# Shaping a minibinder against a ketosteroid isomerase-related protein

Our target was a ketosteroid isomerase-related protein from Betaproteobacteria.

Target sequence: MSLHADQSTDVITRFNLAFQQYTPDALPALLAEHCVLENTSAGPNGLRHVGRAACLAVWQAIAADRGGRFELEEVIALGDTTLIYWCYHRISPASSTRGVNIMRVQDGLIVDARGYVKAG

Starting minibinder: GAAEKAERIVALMEEQGAELTDEERGRALNFLRAYIEALEEQGLEEELRIVDEHAEALRDGDAERLEALIDRLDPTSAMAFRGTFAKAPEAMSR

Predicted starting complex, target first:
Amino acid sequence: MSLHADQSTDVITRFNLAFQQYTPDALPALLAEHCVLENTSAGPNGLRHVGRAACLAVWQAIAADRGGRFELEEVIALGDTTLIYWCYHRISPASSTRGVNIMRVQDGLIVDARGYVKAG
Amino acid sequence: GAAEKAERIVALMEEQGAELTDEERGRALNFLRAYIEALEEQGLEEELRIVDEHAEALRDGDAERLEALIDRLDPTSAMAFRGTFAKAPEAMSR
Repeated sequence: MSLHADQSTDVITRFNLAFQQYTPDALPALLAEHCVLENTSAGPNGLRHVGRAACLAVWQAIAADRGGRFELEEVIALGDTTLIYWCYHRISPASSTRGVNIMRVQDGLIVDARGYVKAG
Repeated sequence: GAAEKAERIVALMEEQGAELTDEERGRALNFLRAYIEALEEQGLEEELRIVDEHAEALRDGDAERLEALIDRLDPTSAMAFRGTFAKAPEAMSR
């Protein structure tokens, strides 16, 4: 078992728990200072949030929202890269969104995340 | 700038009856400022226009327009927006 795979799995597990347990304050310790989050958009480059503070602003807003429920469909660790297959449910109005985040971890911290949402 | 727009939007939420704790208010300001800054840095003018339209829909208490505007954003931004605006009841438009 790779030590890097263990570190990636641990940090990603804690990341997912922050959304499942609505604990946004658990997120700051998980992100590298230079973390980058890129969302899927209509354009080829997506919207980028550069730096730990910018990524936290997005993720904490989501994690704090008890009107949503985060469901893990599958988590696949591939060395320093983890694929998080998720479904996000809202209660009112009722909706569901499915997607995958490609997360990269270095030295026990998330250094980038790229999100893709299933169309249709 | 971005901080001023974020403050105005949160003030509109409060005018529409949102009862925000200090923590919730700070989180909303932080997200809106960071989001607007990212849009400005990347030259995303259509998305900046959508932010301005959100302020208009809040001012008008137009819940249907707020939902329609959020649905035009990328899904991750939409999730963050819905989390931020969850405290501004749509019924206040009535």

Every structure here was computed, and every verdict on binding is a prediction drawn from the modelled interface, not a measurement.

## The target's helical face and its surroundings

We began with A80F, and the modelled interface deteriorated sharply. Ala80, in the binder's helix 5, had rested against the target's Ile62. Phenylalanine found no lasting partner, and the binder shifted, pulling its Met79 off target Ile62 and its Arg82 away from target Arg90. There was probably room here for a methyl group, but not for a ring.

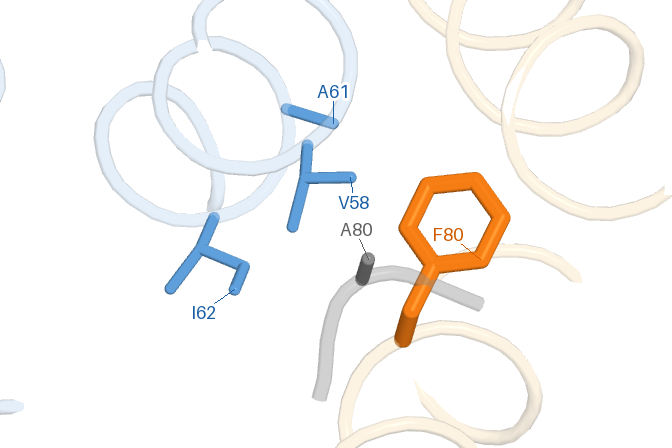
The A80F swap near target Val58, Ala61 and Ile62, with the old side chain in gray, the new one in orange and target residues in blue. Each close-up shows one of several predicted models, with close polar atoms joined by dashes; the description keeps to bonds found in a majority of the models.

The R27M variant was expected to be a weaker binder than the starting design. Arg27, in the binder's helix 2, had lain along the target's Gln60, Ala61 and Ala64, whereas methionine reached only Gln60. We tend to think of arginine as a charge, but its long chain also packs, and that reach seemed to matter here.

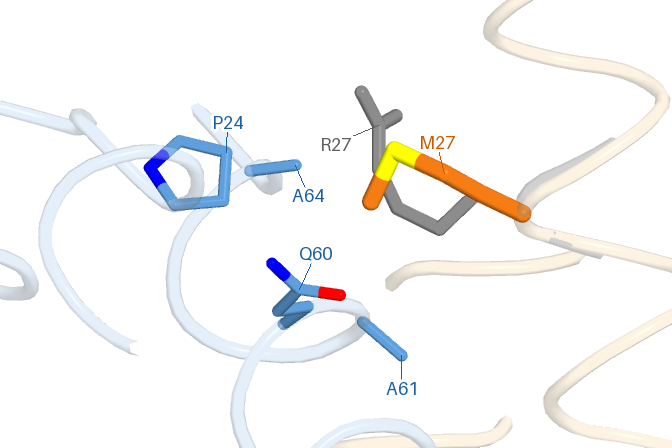
R27M beside target Pro24, Gln60, Ala61 and Ala64.

With E67Q, in the binder's helix 4, the modelled interface deteriorated badly. Glu67 had only grazed the target's Pro93, yet trading its acid for an amide left the binder without a reliable placement. So slight a contact could not explain the result.

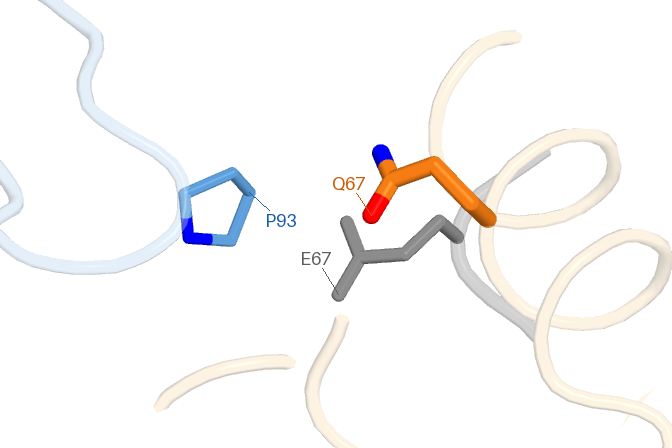
E67Q laid onto the earlier design's pose, near target Pro93.

Another acid-to-amide swap, D74N, gave what was expected to be a weaker binder. Asp74, in the binder loop just before helix 5, had hydrogen-bonded to the target's Asn39 and nestled against its Thr40 and Ser41. Asparagine merely brushed target Asn39, Ser41 and Ala42. The two side chains are nearly the same shape, so the site likely preferred the carboxylate, a stronger hydrogen-bond acceptor.

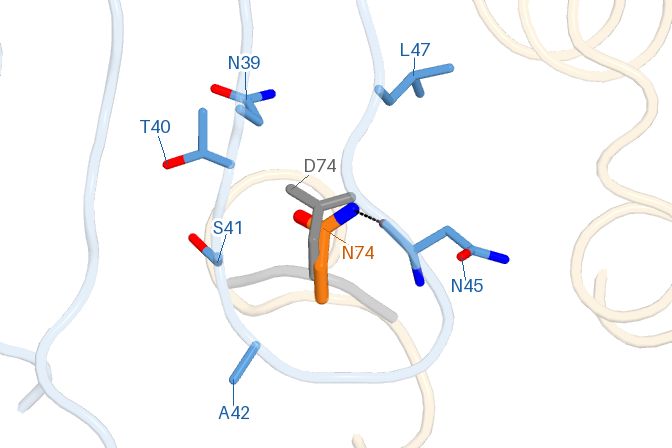
D74N among target Asn39, Thr40, Ser41 and Ala42.

Back in helix 4, E67I made the modelled interface deteriorate severely. In place of glutamate's faint touch on target Pro93, we again had no trustworthy pose. Both replacements removed a negative charge, which may have mattered to the binder's own fold or overall electrostatics, but the contacts offered no answer.

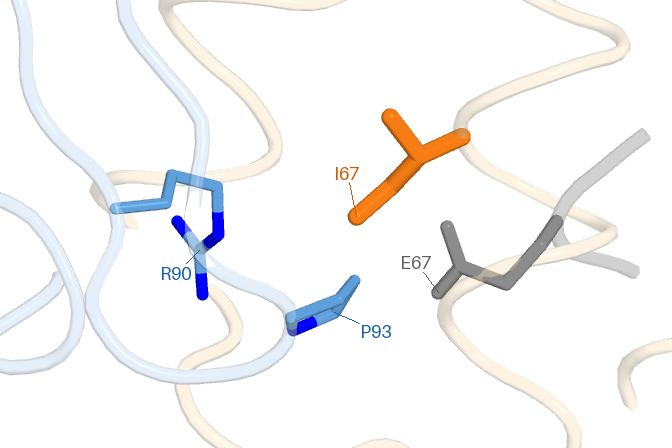
E67I laid onto the earlier design's pose, near target Arg90 and Pro93.

What about F31I? The modelled interface deteriorated. The ring of Phe31, in the binder's helix 2, had covered the target's Ala57, Val58 and Ala61, and isoleucine retained only Val58. Elsewhere, binder Ala38 met target Leu47, and the like charges of binder Glu23 and target Asp25 moved apart, but that did not compensate. Alanines leave a shallow, nonpolar surface on a helix, which a broad ring presumably covered better than a branched chain.

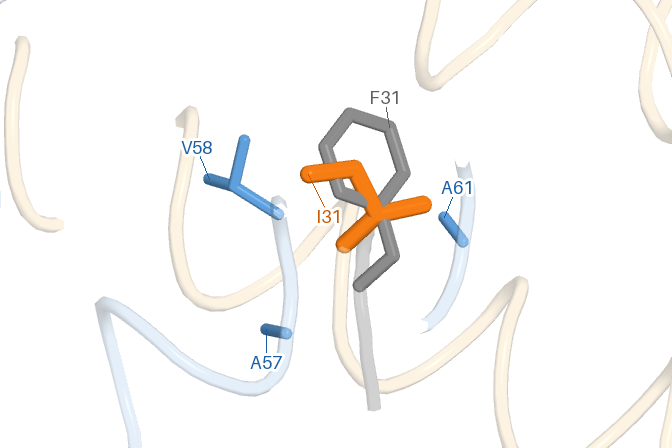
F31I facing target Ala57, Val58 and Ala61.

## The strands and loop around target Asn39 and Leu47

The swap T76Q improved the modelled interface, and this variant became the best design so far. Thr76, in the binder's helix 5, had simply leaned on the target's Asn39. Glutamine kept that contact, reached target Val117, and formed hydrogen bonds to the Ser41 side chain and the backbone of Thr40, Ser41 and Gly115. Binder Ala38 also settled against target Leu47. A flexible arm tipped with both a donor and an acceptor appeared well suited to bridging the target's loop and strand.

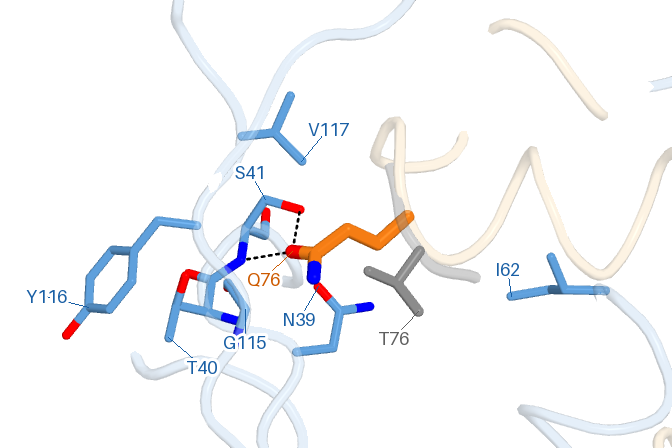
T76Q among target Asn39, Thr40, Ser41, Gly115 and Val117.

Adding S77E next door produced a variant expected to be a weaker binder than the best design so far. The binder's Ser77 had hydrogen-bonded to target Asn39. Glutamate kept that bond, added one to target His49, and packed against both residues and Leu47. Meanwhile, binder Asp74 gave up its bond to target Asn39 for bonds to the backbone of Thr40 and Ser41. Notice that more contacts did not make a better design. Perhaps it was costly to confine a second acid so near Asp74.

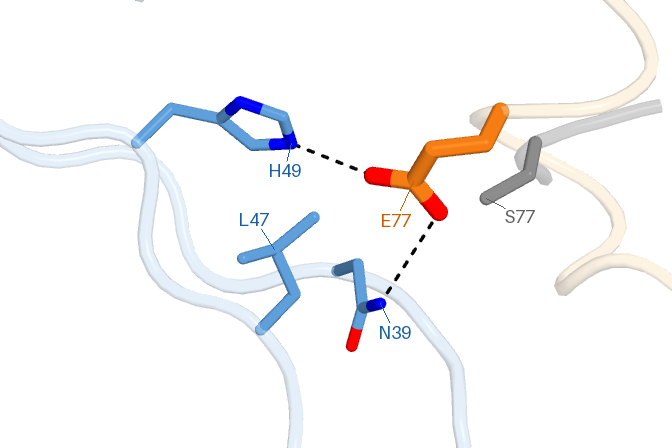
S77E next to target Asn39, Leu47 and His49.

With L39V, in the binder's helix 2, we had a design expected to be a stronger binder, and T76Q/L39V was carried forward as the best design so far. Leucine and valine both packed against the target's Leu47. The difference appeared further along, where binder Ala34 now met target Ala54. The shorter side chain may have let the helix sit closer while preserving the hydrophobic contact.

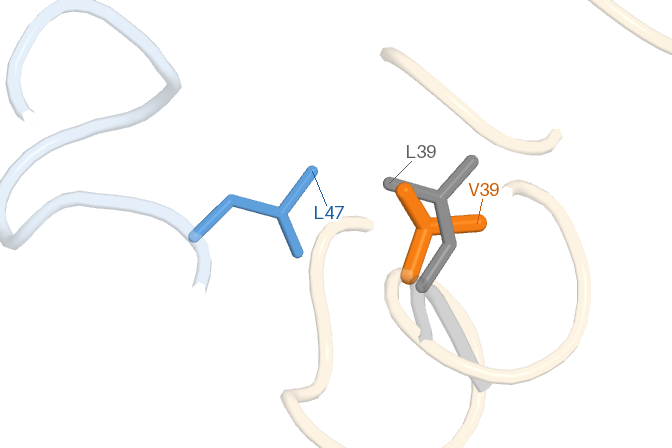
L39V against target Leu47.

D74Y caused the modelled interface to deteriorate drastically. In the best design so far, binder Asp74 hydrogen-bonded to the target's Asn39 and Ser41 and lay against Ser41 and Ala42. With tyrosine, no dependable pose emerged. The swap removed the carboxylate, as asparagine had, and probably also crowded the target's loop.

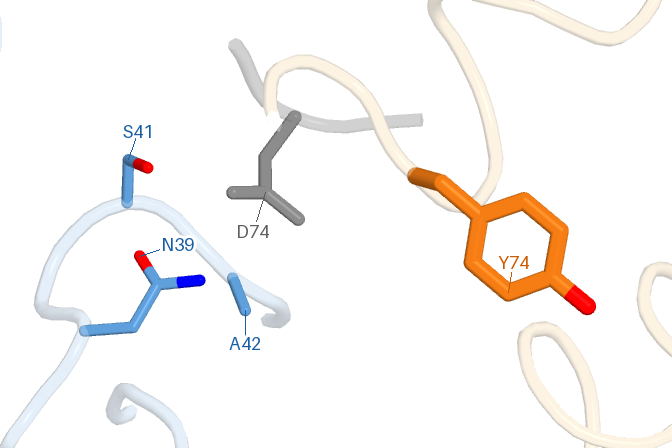
D74Y laid onto the earlier design's pose, near target Asn39, Ser41 and Ala42.

Then came Q76D, expected to be a weaker binder. By now binder Gln76 was hydrogen-bonding to target Asn39, Ser41 and the Gly115 backbone, and packing on Asn39, Gly115 and Val117. Aspartate kept only the packing on Asn39, while binder Asp74 lost its hold on target Ser41 and Ala42. Shorter and unable to donate a hydrogen bond, aspartate likely left a charge poorly satisfied in the interface.

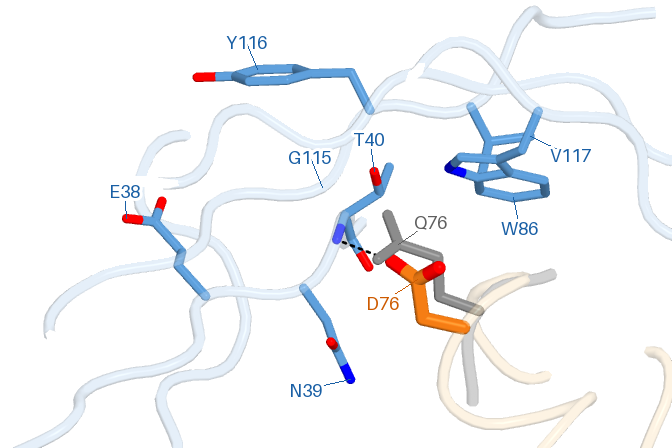
Q76D near target Asn39, Thr40, Gly115 and Val117.

## Along binder helix 2 and the adjoining polar patch

When we looked at R27T, the modelled interface deteriorated. Binder Arg27 had been spanning target Gln60 and Ala64, and threonine reached only Ala61. The binder's Ala34 and Ala38 also came away from target Ala54 and Leu47, and its Asp74 lost the bond to target Asn39 while touching Thr40. As with methionine, a shorter, uncharged side chain seemed unable to hold this end of the helix as well.

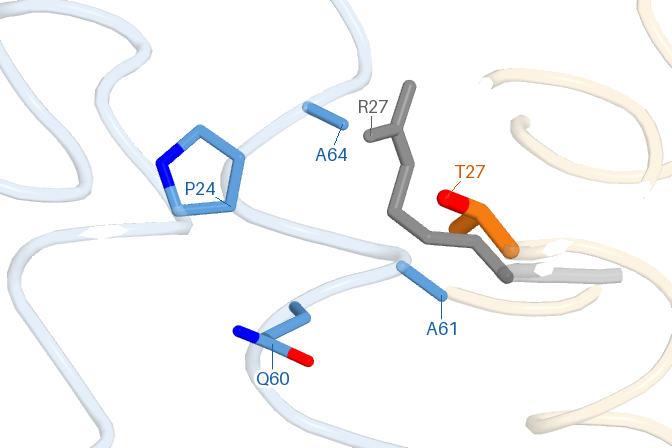
R27T beside target Pro24, Gln60, Ala61 and Ala64.

F31I returned, now on the T76Q/L39V background, and was expected to be a much weaker binder than that design. Isoleucine touched target Val58 and Ala61 but missed Ala57, which the ring had covered. The losses spread: binder Val39 left target Leu47, and binder Asp74 lost its bonds to target Asn39 and Ser41. This suggested that the ring helped seat the whole binder.

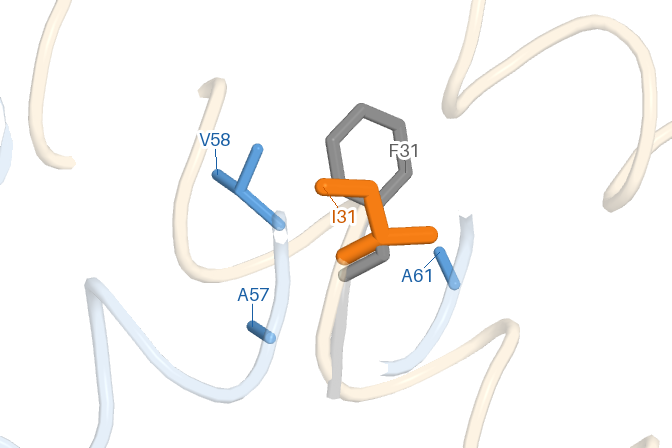
F31I in the T76Q/L39V design, facing target Ala57, Val58 and Ala61.

For D74W, the modelled interface deteriorated steeply. Aspartate's bonds to target Asn39 and Ser41 gave way to a model with no convincing placement of the binder. Taken with asparagine and tyrosine, tryptophan pointed to a site that needed both a small side chain and a carboxylate.

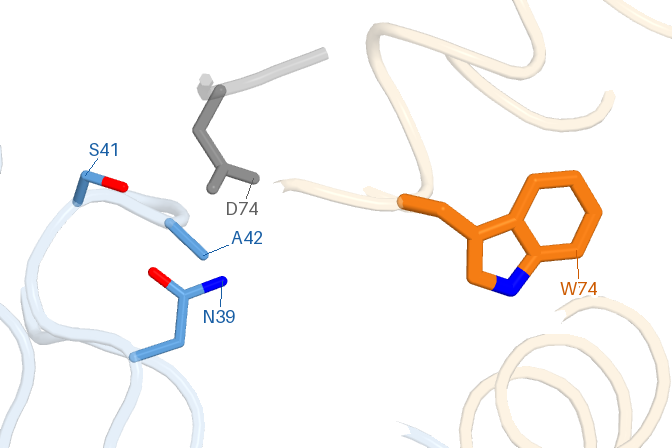
D74W laid onto the earlier design's pose, near target Asn39, Ser41 and Ala42.

Q42A left the modelled interface essentially unchanged, so glutamine stayed. The binder's Gln42, in helix 2, had packed on target Leu47 and Arg48 and hydrogen-bonded to the Arg48 backbone. Alanine only skimmed Leu47, although binder Leu44 picked up target Gly43. That new contact may have compensated, or the hydrogen bond may have been worth little more than one to water.

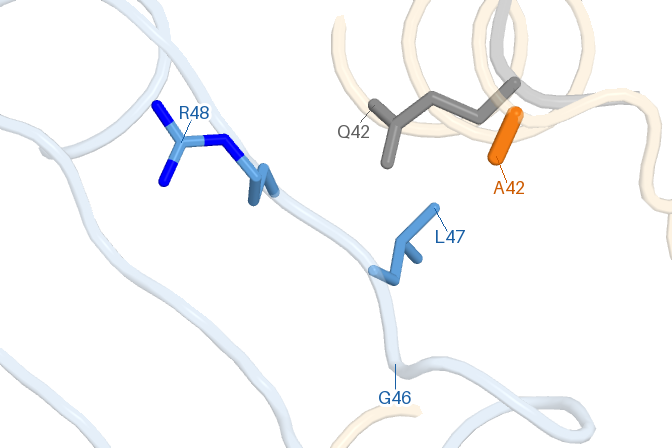
Q42A beside target Gly46, Leu47 and Arg48.

The N30R variant was expected to be a far weaker binder. Asn30, in the binder's helix 2, had made only glancing contact with target Ala57, and with arginine the binder could not be placed with confidence. A long, charged side chain may have interfered with the neighbouring Arg27 and Phe31, though without a pose that remained a guess.

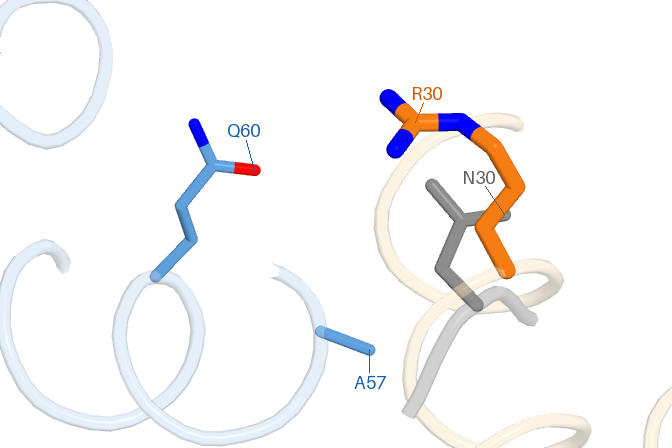
N30R laid onto the earlier design's pose, near target Ala57 and Gln60.

## Binder positions 76 and 31

With Q76N, the modelled interface deteriorated. Asparagine carries glutamine's amide on an arm one carbon shorter, and it kept only the packing on target Asn39, with none of the hydrogen bonds. Binder Asp74 lost its bond to that same residue, and binder Ala34 and Ala38 slipped off target Ala54 and Leu47. Apparently an amide helped only if it could reach its partners.

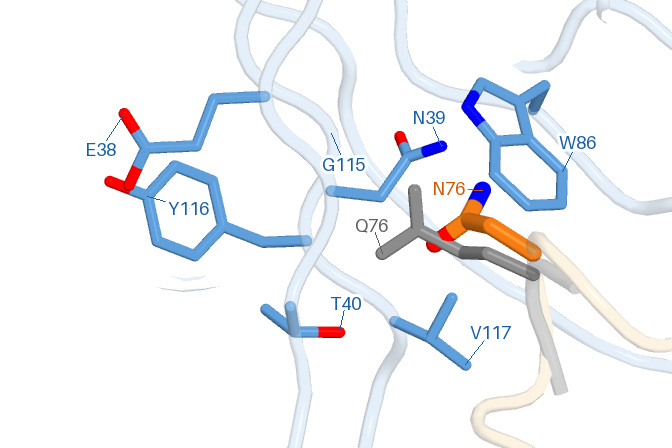
Q76N near target Asn39, Thr40, Gly115 and Val117.

Q76L was expected to bind about as well as the best design so far, which kept its glutamine. Yet leucine also retained only the packing on target Asn39, and binder Met79 lost touch with target Trp86. The contacts alone did not explain the tie. One reading is that threonine, aspartate and asparagine shed water without gaining hydrogen bonds, glutamine repaid that cost, and nonpolar leucine never incurred it.

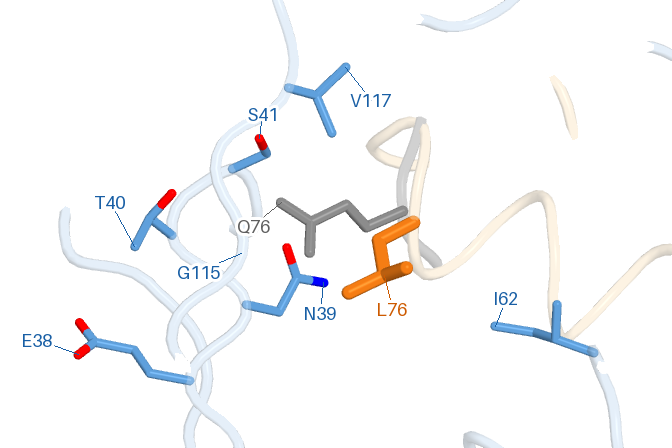
Q76L among target Asn39, Ser41, Ile62, Gly115 and Val117.

After F31Y, the modelled interface was much the same, and the swap was not kept. Tyrosine covered target Ala57, Val58 and Ala61 just as phenylalanine had, although binder Gln76 lost its bond to the backbone of target Gly115. Set beside isoleucine, this suggested that the ring was what counted, and that a hydroxyl was tolerated.

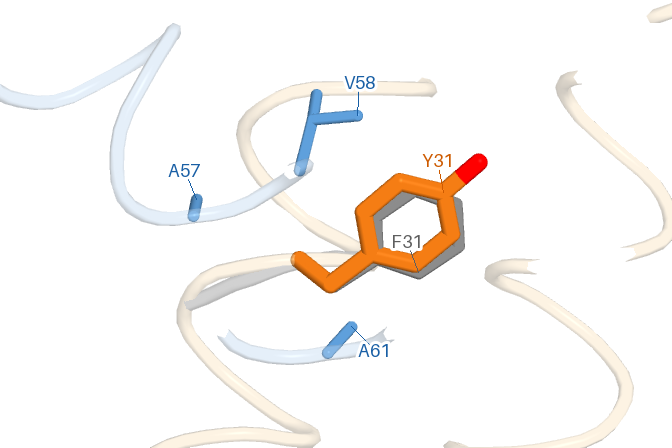
F31Y facing target Ala57, Val58 and Ala61.

## The whole interface

The best design overall was T76Q/L39V. It had a confidently modelled interface and was expected to be a much stronger binder than the starting design.

Final minibinder: GAAEKAERIVALMEEQGAELTDEERGRALNFLRAYIEAVEEQGLEEELRIVDEHAEALRDGDAERLEALIDRLDPQSAMAFRGTFAKAPEAMSR

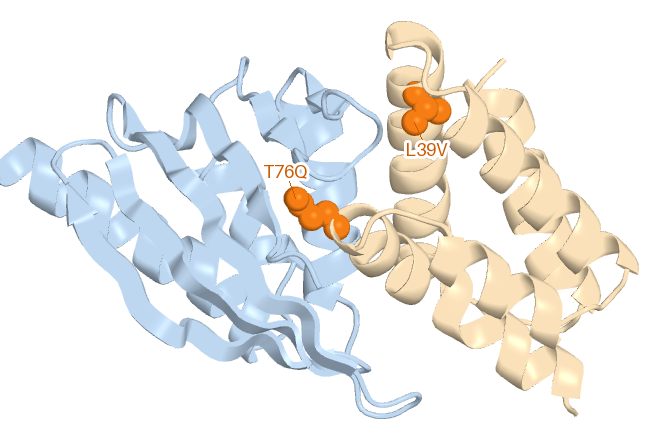
The whole final complex, with the target in pale blue, the binder in pale orange and the side chains that differ from the start as orange spheres.

So what did this target want? Along its helix, the predictions favored broad, close packing: an aromatic ring at binder position 31 over target Ala57, Val58 and Ala61, the long arginine at 27 across target Gln60 and Ala64, and a small alanine at 80 against target Ile62. At target Leu47, they favored a compact hydrophobic residue, with valine at binder position 39 ahead of leucine. The neighbouring binder Gln42 appeared dispensable.

Around target Asn39 and Ser41, the predictions favored aspartate at binder position 74, serine over glutamate at 77, and either a far-reaching glutamine or a nonpolar leucine at 76. Binder Pro75 and Met79 added packing on target Val117, Ile62, Trp86 and Tyr88, but were never varied. Neither were binder Glu23 and Arg82, which remained near like charges on target Asp25 and Arg90.

The changes to avoid, by these predictions, were rings at binder positions 74 and 80, short polar side chains at 76, shorter ones at 27, isoleucine at 31, arginine at 30, and loss of the acid at 74 or at 67, however little Glu67 seemed to touch the target.